# Nanobody substitutions against an OmpA-like domain

An arginine on a short helix stands out at this site on an OmpA-like domain-containing protein from Pseudomonadota: in the starting model, the nanobody's CDR3 loop meets it through both backbone and side chains. Further arginines and a stretch of nonpolar surface lie nearby. All structures and outcomes here come from computation, and no affinity has been measured.

Target sequence: MNKLIQELRPVNIDAVQITGHTDRLGSPAYNAKLSQRRAEAVKIYLVQMGGIPTDKISATGVGAQQPVTMTSDCKGTHATRALITCLRADRRVEVEVMGSQQQP

Starting nanobody: QVQLVESGGGLVQPGGSLRLSCVDSRSDFILYVMNWYRQAPGKERELVAALIFGGSTDYADSVKGRFTISRDNAKNTVYLQMRDLKPEDTAVYYCNLEALLNPDYDPWGQGTQVTVSS

In silico complex, binder last:
Amino acid sequence: MNKLIQELRPVNIDAVQITGHTDRLGSPAYNAKLSQRRAEAVKIYLVQMGGIPTDKISATGVGAQQPVTMTSDCKGTHATRALITCLRADRRVEVEVMGSQQQP
Amino acid sequence: QVQLVESGGGLVQPGGSLRLSCVDSRSDFILYVMNWYRQAPGKERELVAALIFGGSTDYADSVKGRFTISRDNAKNTVYLQMRDLKPEDTAVYYCNLEALLNPDYDPWGQGTQVTVSS
Repeated sequence: MNKLIQELRPVNIDAVQITGHTDRLGSPAYNAKLSQRRAEAVKIYLVQMGGIPTDKISATGVGAQQPVTMTSDCKGTHATRALITCLRADRRVEVEVMGSQQQP
Repeated sequence: QVQLVESGGGLVQPGGSLRLSCVDSRSDFILYVMNWYRQAPGKERELVAALIFGGSTDYADSVKGRFTISRDNAKNTVYLQMRDLKPEDTAVYYCNLEALLNPDYDPWGQGTQVTVSS
């Protein structure tokens, strides 16, 4: 069971912002498309399994434009196993929830 | 821990077909990307195909129309069906799972060799 759904159940939801990301390997056009598809997959899940209204969720892909890894730590341009592994944290989907928790 | 196990590699003649399998030992990966990469001797590791939660797929241009990625949810198995194989497809093929909501979770298989030779 996905932890995100469990964490959302006690919250009065105003908005959900889903941002999809890639690493810098691959073309910008490919990465923009991939990140959008990743964000939309999470949105579909939240609607269908989490019961969140679609009009409260935005899903946006930003490609590789917002890395969390540093080039000084993950060096090079060749897609070696080491570099692919180093860039792993950039291949992510972020979910930001706007709302307040319900209290028992 | 997730253990990814690839199988289905081997030696095949040009124009032949193989189906690679990647078995995931855990059944709860509904928010993921399953990737197939390959690496030929002396070359960079190349993303070949990806299956995104929900069914969307992407392929490298070099394999479009020849390779198909799919999943059997009942068996927790992702397949790479390879058709019209060429010598340049010779490589070790690796599966990799990326959890969409947990960036620290990125297991790899150990790889399966595909050799295409006349």

Residues are numbered sequentially along each chain, without an antibody numbering scheme. The arginine above is target R88. Every substitution is made in the nanobody, and each trial is compared with the incumbent, the best design up to that point.

## 1. D28→T + D106→N

In CDR1, D28 has no steady contact with the target, while D106 in CDR3 lies against target R88 and forms salt bridges with R88 and R91. The pair is expected to reduce affinity, and the starting design remains the incumbent. The variant has no reliable placement on the target. Both substitutions remove a negative charge, but their effects cannot be separated.

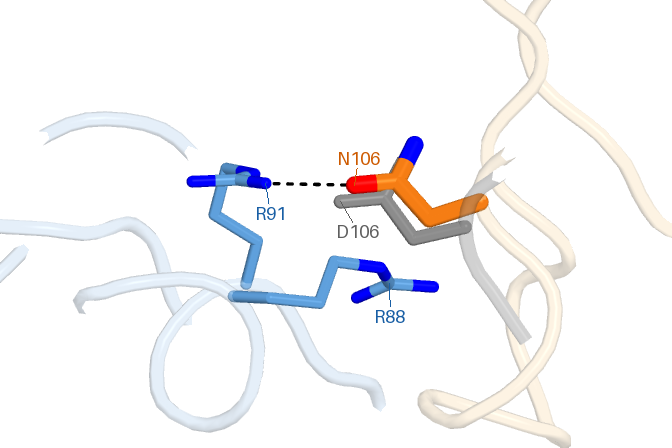
D106→N beside target R88 and R91, with the old side chain gray, the new one orange and target residues blue. Dashes in these pictures mark polar contacts in a single prediction; the discussion ignores those that don't recur across predictions.

## 2. L100→Y + D106→E

CDR3 residue L100 rests on target R38, V42 and V93 and shares a backbone hydrogen bond with V93, while D106 pairs with target R88 and R91. Together these substitutions are expected to reduce affinity. No dependable binding mode emerges. Glutamate keeps the charge, so its longer reach or the bulk of tyrosine may be at fault.

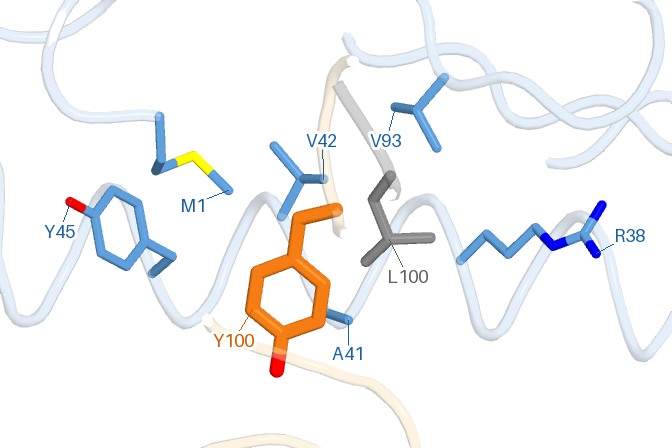
L100→Y near target R38, A41, V42, Y45 and V93.

## 3. D106→Q

Here only D106, the salt-bridge partner of target R88 and R91, is replaced. Affinity is expected to fall, and the complex becomes uncertain. Glutamine is both neutral and longer than aspartate. The extra length may fit poorly beside R88, and the result does not show that the charge itself is needed.

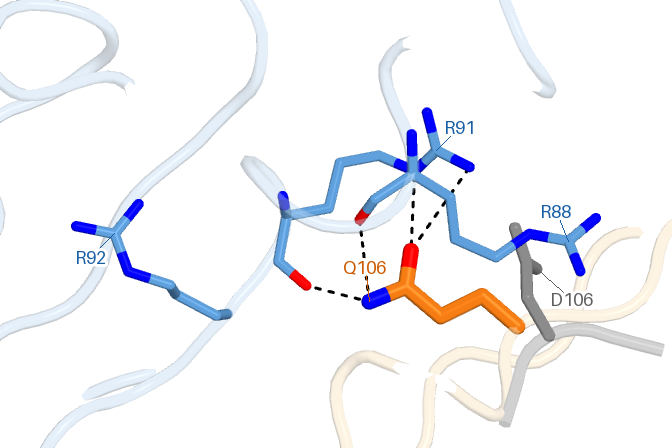
D106→Q with target R88, R91 and R92.

## 4. L101→K

In CDR3, L101 nestles against target L4, V42 and V93, all nonpolar. Lysine is expected to reduce affinity. The model cannot place this variant with confidence. A positive charge is plausibly a poor replacement for hydrophobic packing, especially on a surface already rich in arginine.

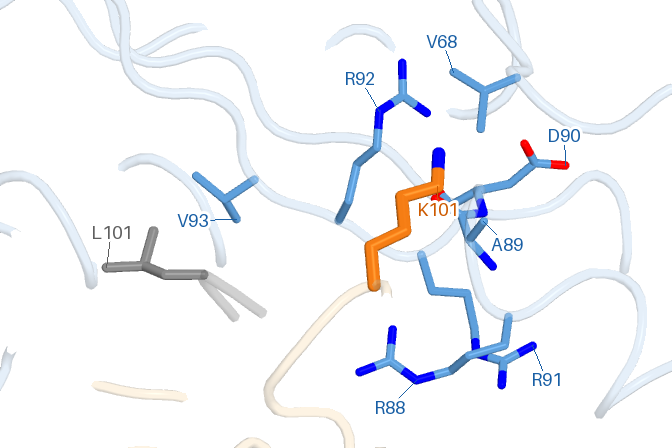
L101→K overlaid on the incumbent's pose, near target R88, A89, R91, R92 and V93.

## 5. L31→Y + D106→N

CDR1 residue L31 leans on target Y45, and D106 is paired with target R88 and R91. The expected result is reduced affinity. With no trustworthy structure, the cause stays open. Tyrosine adds a ring and a polar hydroxyl, but the accompanying asparagine prevents judging it alone.

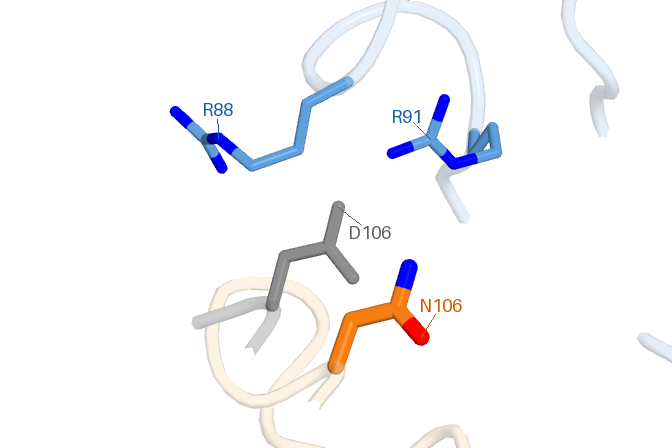
D106→N next to target R88 and R91.

## 6. L31→Q + D106→K

The same positions change, L31 at target Y45 and D106 at target R88 and R91. This combination is also expected to reduce affinity. Its orientation on the target is unresolved. Lysine could be repelled by the arginines, and glutamine offers the Y45 ring a less hydrophobic partner, so either might contribute.

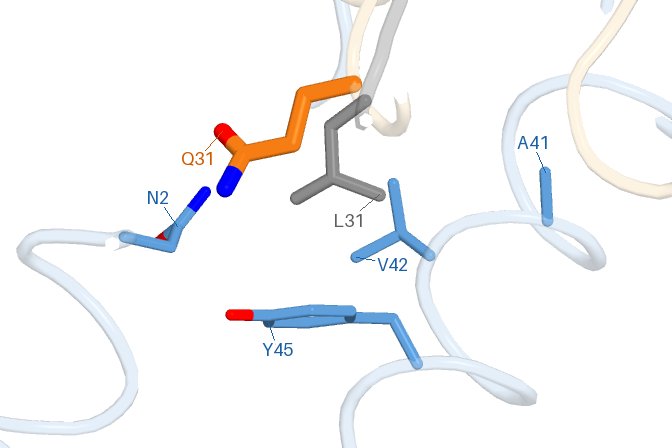
L31→Q superimposed on the incumbent's pose, with target N2, A41, V42 and Y45.

## 7. L101→A

This substitution trims L101, which touches target L4, V42 and V93, to a methyl group. Lower affinity is expected, and no convincing complex forms in the model. Alanine introduces no charge, so together with the lysine result it suggests that the position needs enough nonpolar bulk to reach these target side chains.

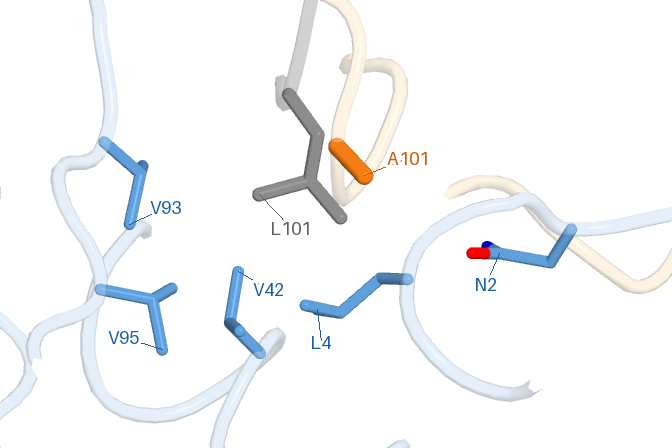
L101→A among target N2, L4, V42, V93 and V95.

## 8. S56→Q + E98→F

In CDR2, S56 touches target R37. In CDR3, E98 forms salt bridges with target R38 and R91 and lies against R88 and R91. Changing both is expected to reduce affinity. The variant cannot be positioned reliably. Removing an acid from among arginines is a plausible cause, although the larger side chain at position 56 may also matter.

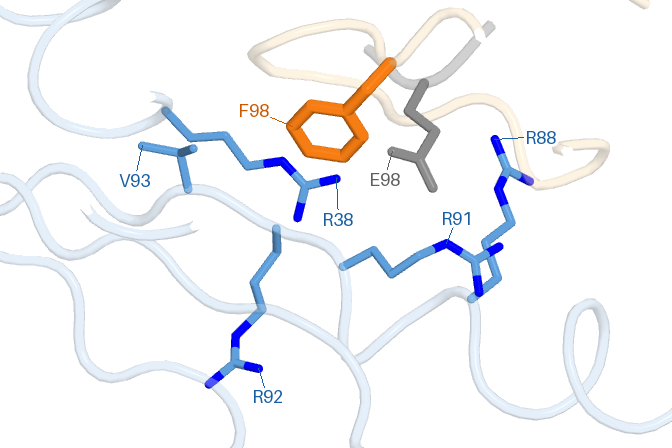
E98→F with target R38, R88, R91, R92 and V93.

## 9. F53→I

The ring of F53, in CDR2, sits against target A41 and Y45. Isoleucine is expected to reduce affinity, and the binding geometry is left in doubt. Hydrophobicity alone seems insufficient here: a flat ring may cover this helix surface better than a smaller, branched side chain.

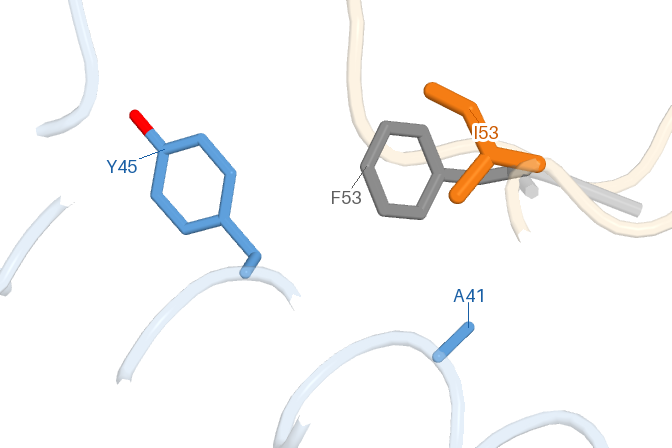
F53→I beside target A41 and Y45.

## 10. F53→L + N102→Q

F53 contacts target A41 and Y45, while the backbone of CDR3 residue N102 hydrogen-bonds to target R88. For this pair, affinity is expected to decline. No credible arrangement of the chains is found. The result agrees with a preference for a ring at position 53, but glutamine could also disturb the CDR3 loop.

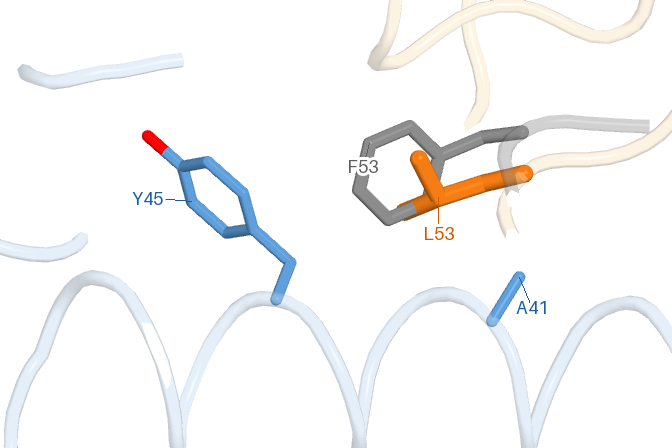
F53→L facing target A41 and Y45.

## 11. E98→Y

This time E98 changes alone, at the spot where it pairs with target R38 and R91 and touches R88. The substitution is expected to reduce affinity. The model offers no firm placement. Although aromatic rings can stack with arginine, both this trial and the phenylalanine variant suggest that a carboxylate suits the position better.

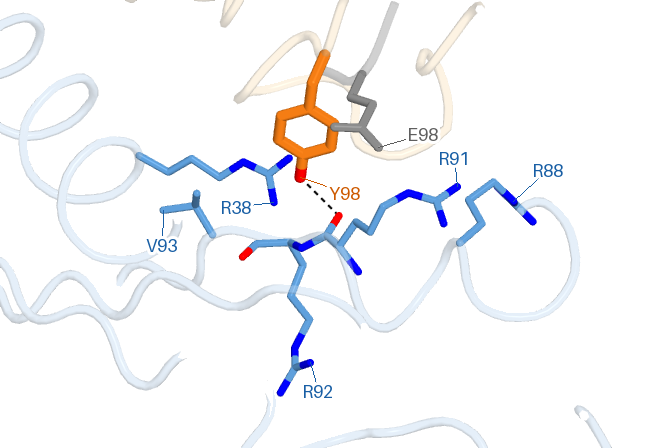
E98→Y amid target R38, R88, R91, R92 and V93.

## 12. L100→Q

L100 combines side-chain packing on target R38, V42 and V93 with a backbone hydrogen bond to V93. Glutamine is expected to lower affinity, and the complex is poorly defined. The backbone could in principle still make its bond, so the likelier problem is a polar amide set against the valines.

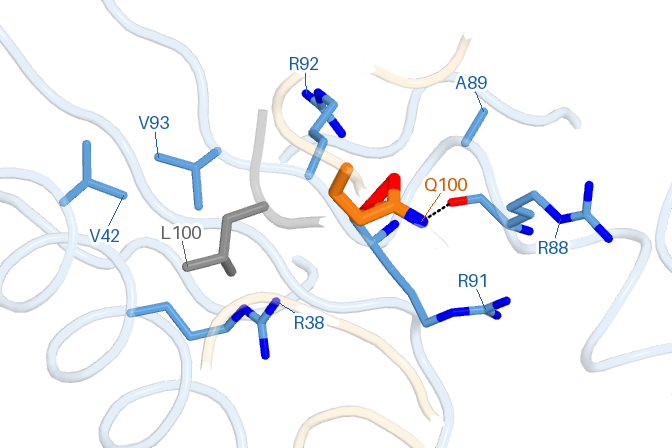
L100→Q near target R38, V42, R88, R91 and V93.

## 13. F53→V + L100→W

These substitutions shrink F53, which lies on target A41 and Y45, and enlarge L100, which lies on target R38, V42 and V93. They are expected to reduce affinity, so the starting design is still the incumbent. Again the placement is unreliable. Valine may cover too little surface and tryptophan may crowd its site, but neither is tested alone.

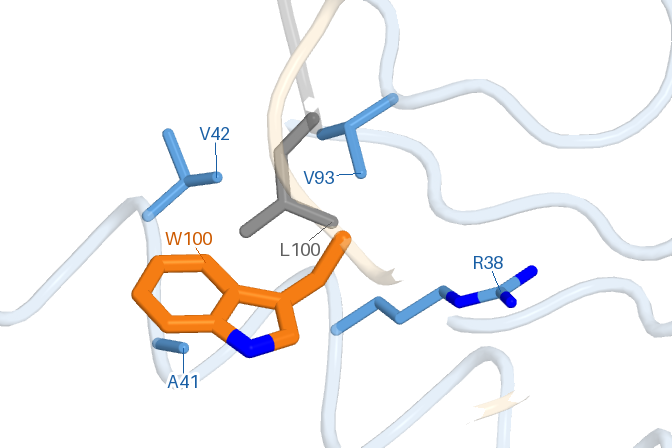
L100→W with target R38, A41, V42 and V93.

## 14. L31→F + V33→T

Both positions are in CDR1, where L31 touches target Y45 and V33 touches target R38. The pair is expected to enhance affinity greatly, and this variant becomes the incumbent.

F31 spreads across target A41, V42 and Y45, whereas T33 only grazes R38. The nanobody shifts, and F53 now lies against target R38 and hydrogen-bonds to it through its backbone. Framework residue Y37 leaves target I84, and N102 loses its backbone bond to target R88. The phenyl ring may cover the nonpolar helix face more fully, while threonine may let the loops settle differently around R38. The credit belongs to the pair.

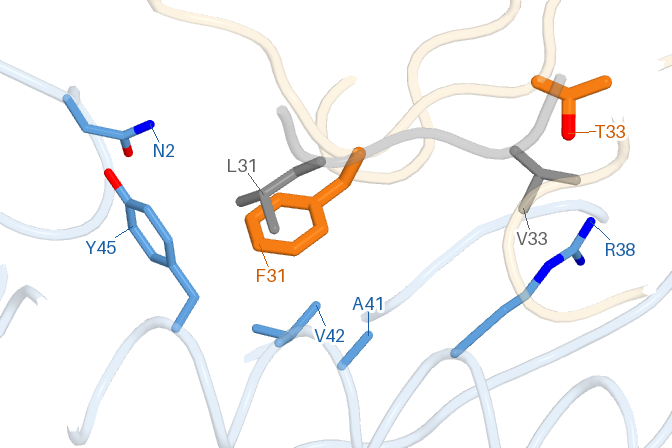
L31→F + V33→T with target N2, R38, A41, V42 and Y45.

## 15. D106→N

In the new incumbent, D106 rests on target R88 and keeps its salt bridge there, but no longer pairs with R91. Asparagine is expected to enhance affinity, and it is carried forward with F31 and T33.

N106 stays against R88 without the salt bridge, and nanobody P103 gains contact with target R92. Asparagine preserves the size of aspartate and may let CDR3 adjust, though the contacts do not fully explain the gain. The same substitution appears in the losing variants of trials 1 and 5, so its effect may depend on the accompanying changes or on the shifted pose.

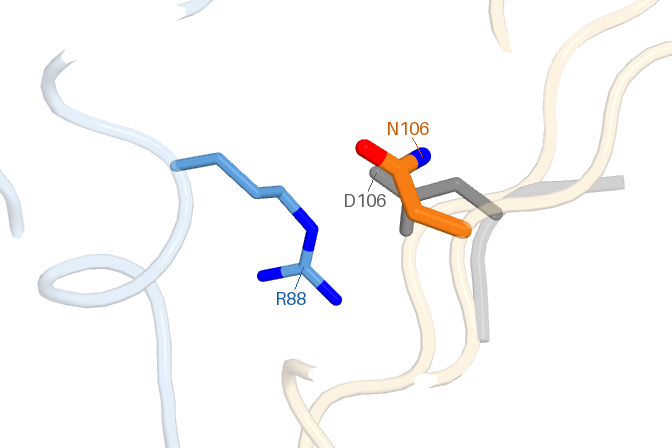
D106→N alongside target R88.

## 16. F31→H + L100→I

In the incumbent, F31 lies on target V42 and Y45. L100 touches target R38 and V93 and shares a backbone hydrogen bond with V93. A large reduction in affinity is expected, and the incumbent stands. The variant has no dependable binding mode. Histidine makes the ring more polar, and isoleucine branches next to a hydrogen-bonded backbone, so either could unsettle the interface.

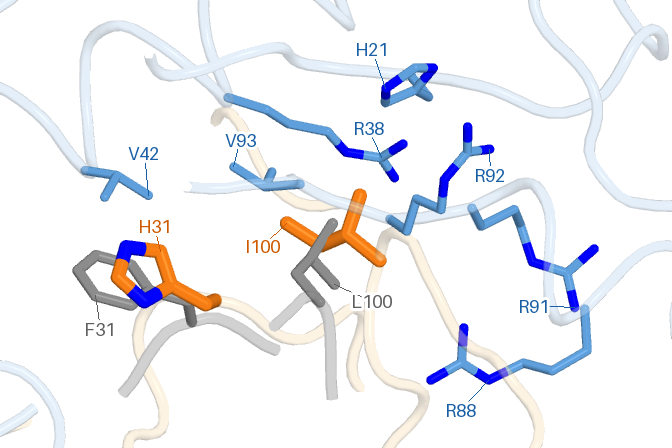
F31→H + L100→I laid onto the incumbent's pose, with target R38, V42, R88, R91, R92 and V93.

## The resulting design

The best design overall is that of trial 15, carrying L31→F + V33→T + D106→N. It is expected to bind much more strongly than the starting nanobody, although its modelled interface is only moderately certain.

Final nanobody: QVQLVESGGGLVQPGGSLRLSCVDSRSDFIFYTMNWYRQAPGKERELVAALIFGGSTDYADSVKGRFTISRDNAKNTVYLQMRDLKPEDTAVYYCNLEALLNPDYNPWGQGTQVTVSS

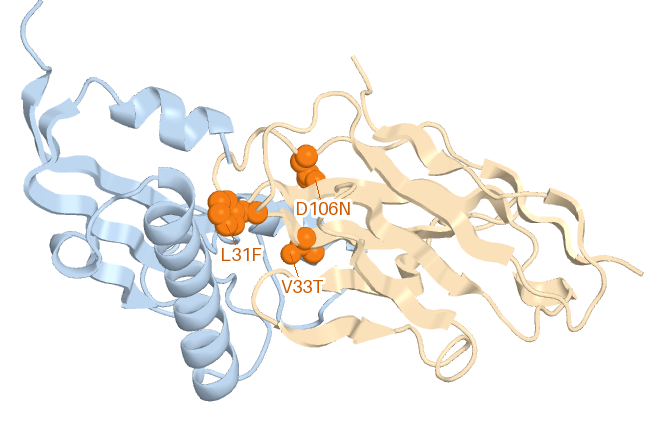
The final complex, with the target pale blue, the nanobody pale orange and side chains that differ from the start as orange spheres.

## What the target favors

The predictions favor hydrophobic cover for the target helix bearing R38, A41, V42 and Y45. Nanobody I30, F31 and F53 supply it, with phenylalanine preferred at position 53 and, alongside T33, at position 31. Smaller aliphatic residues at 53 and more polar ones at 31 occur only in variants predicted to bind less well, though most of these carry a second substitution.

At target V93, the predictions favor leucine at nanobody positions 100 and 101, with L100 also bonding to the target backbone. Polar replacements and truncation of L101 are disfavored. Aromatic or β-branched residues at 100 also fare poorly, but are tested only in pairs.

Around the arginines, the favored arrangement is selective in its use of charge. Nanobody E98 pairs with target R91 and is best not exchanged for a ring, while the backbones of A99 and P103 hydrogen-bond to target R88. At position 106, the predictions favor a short side chain over glutamate, glutamine or lysine, and with F31 and T33 in place they prefer neutral asparagine to the salt-bridging aspartate.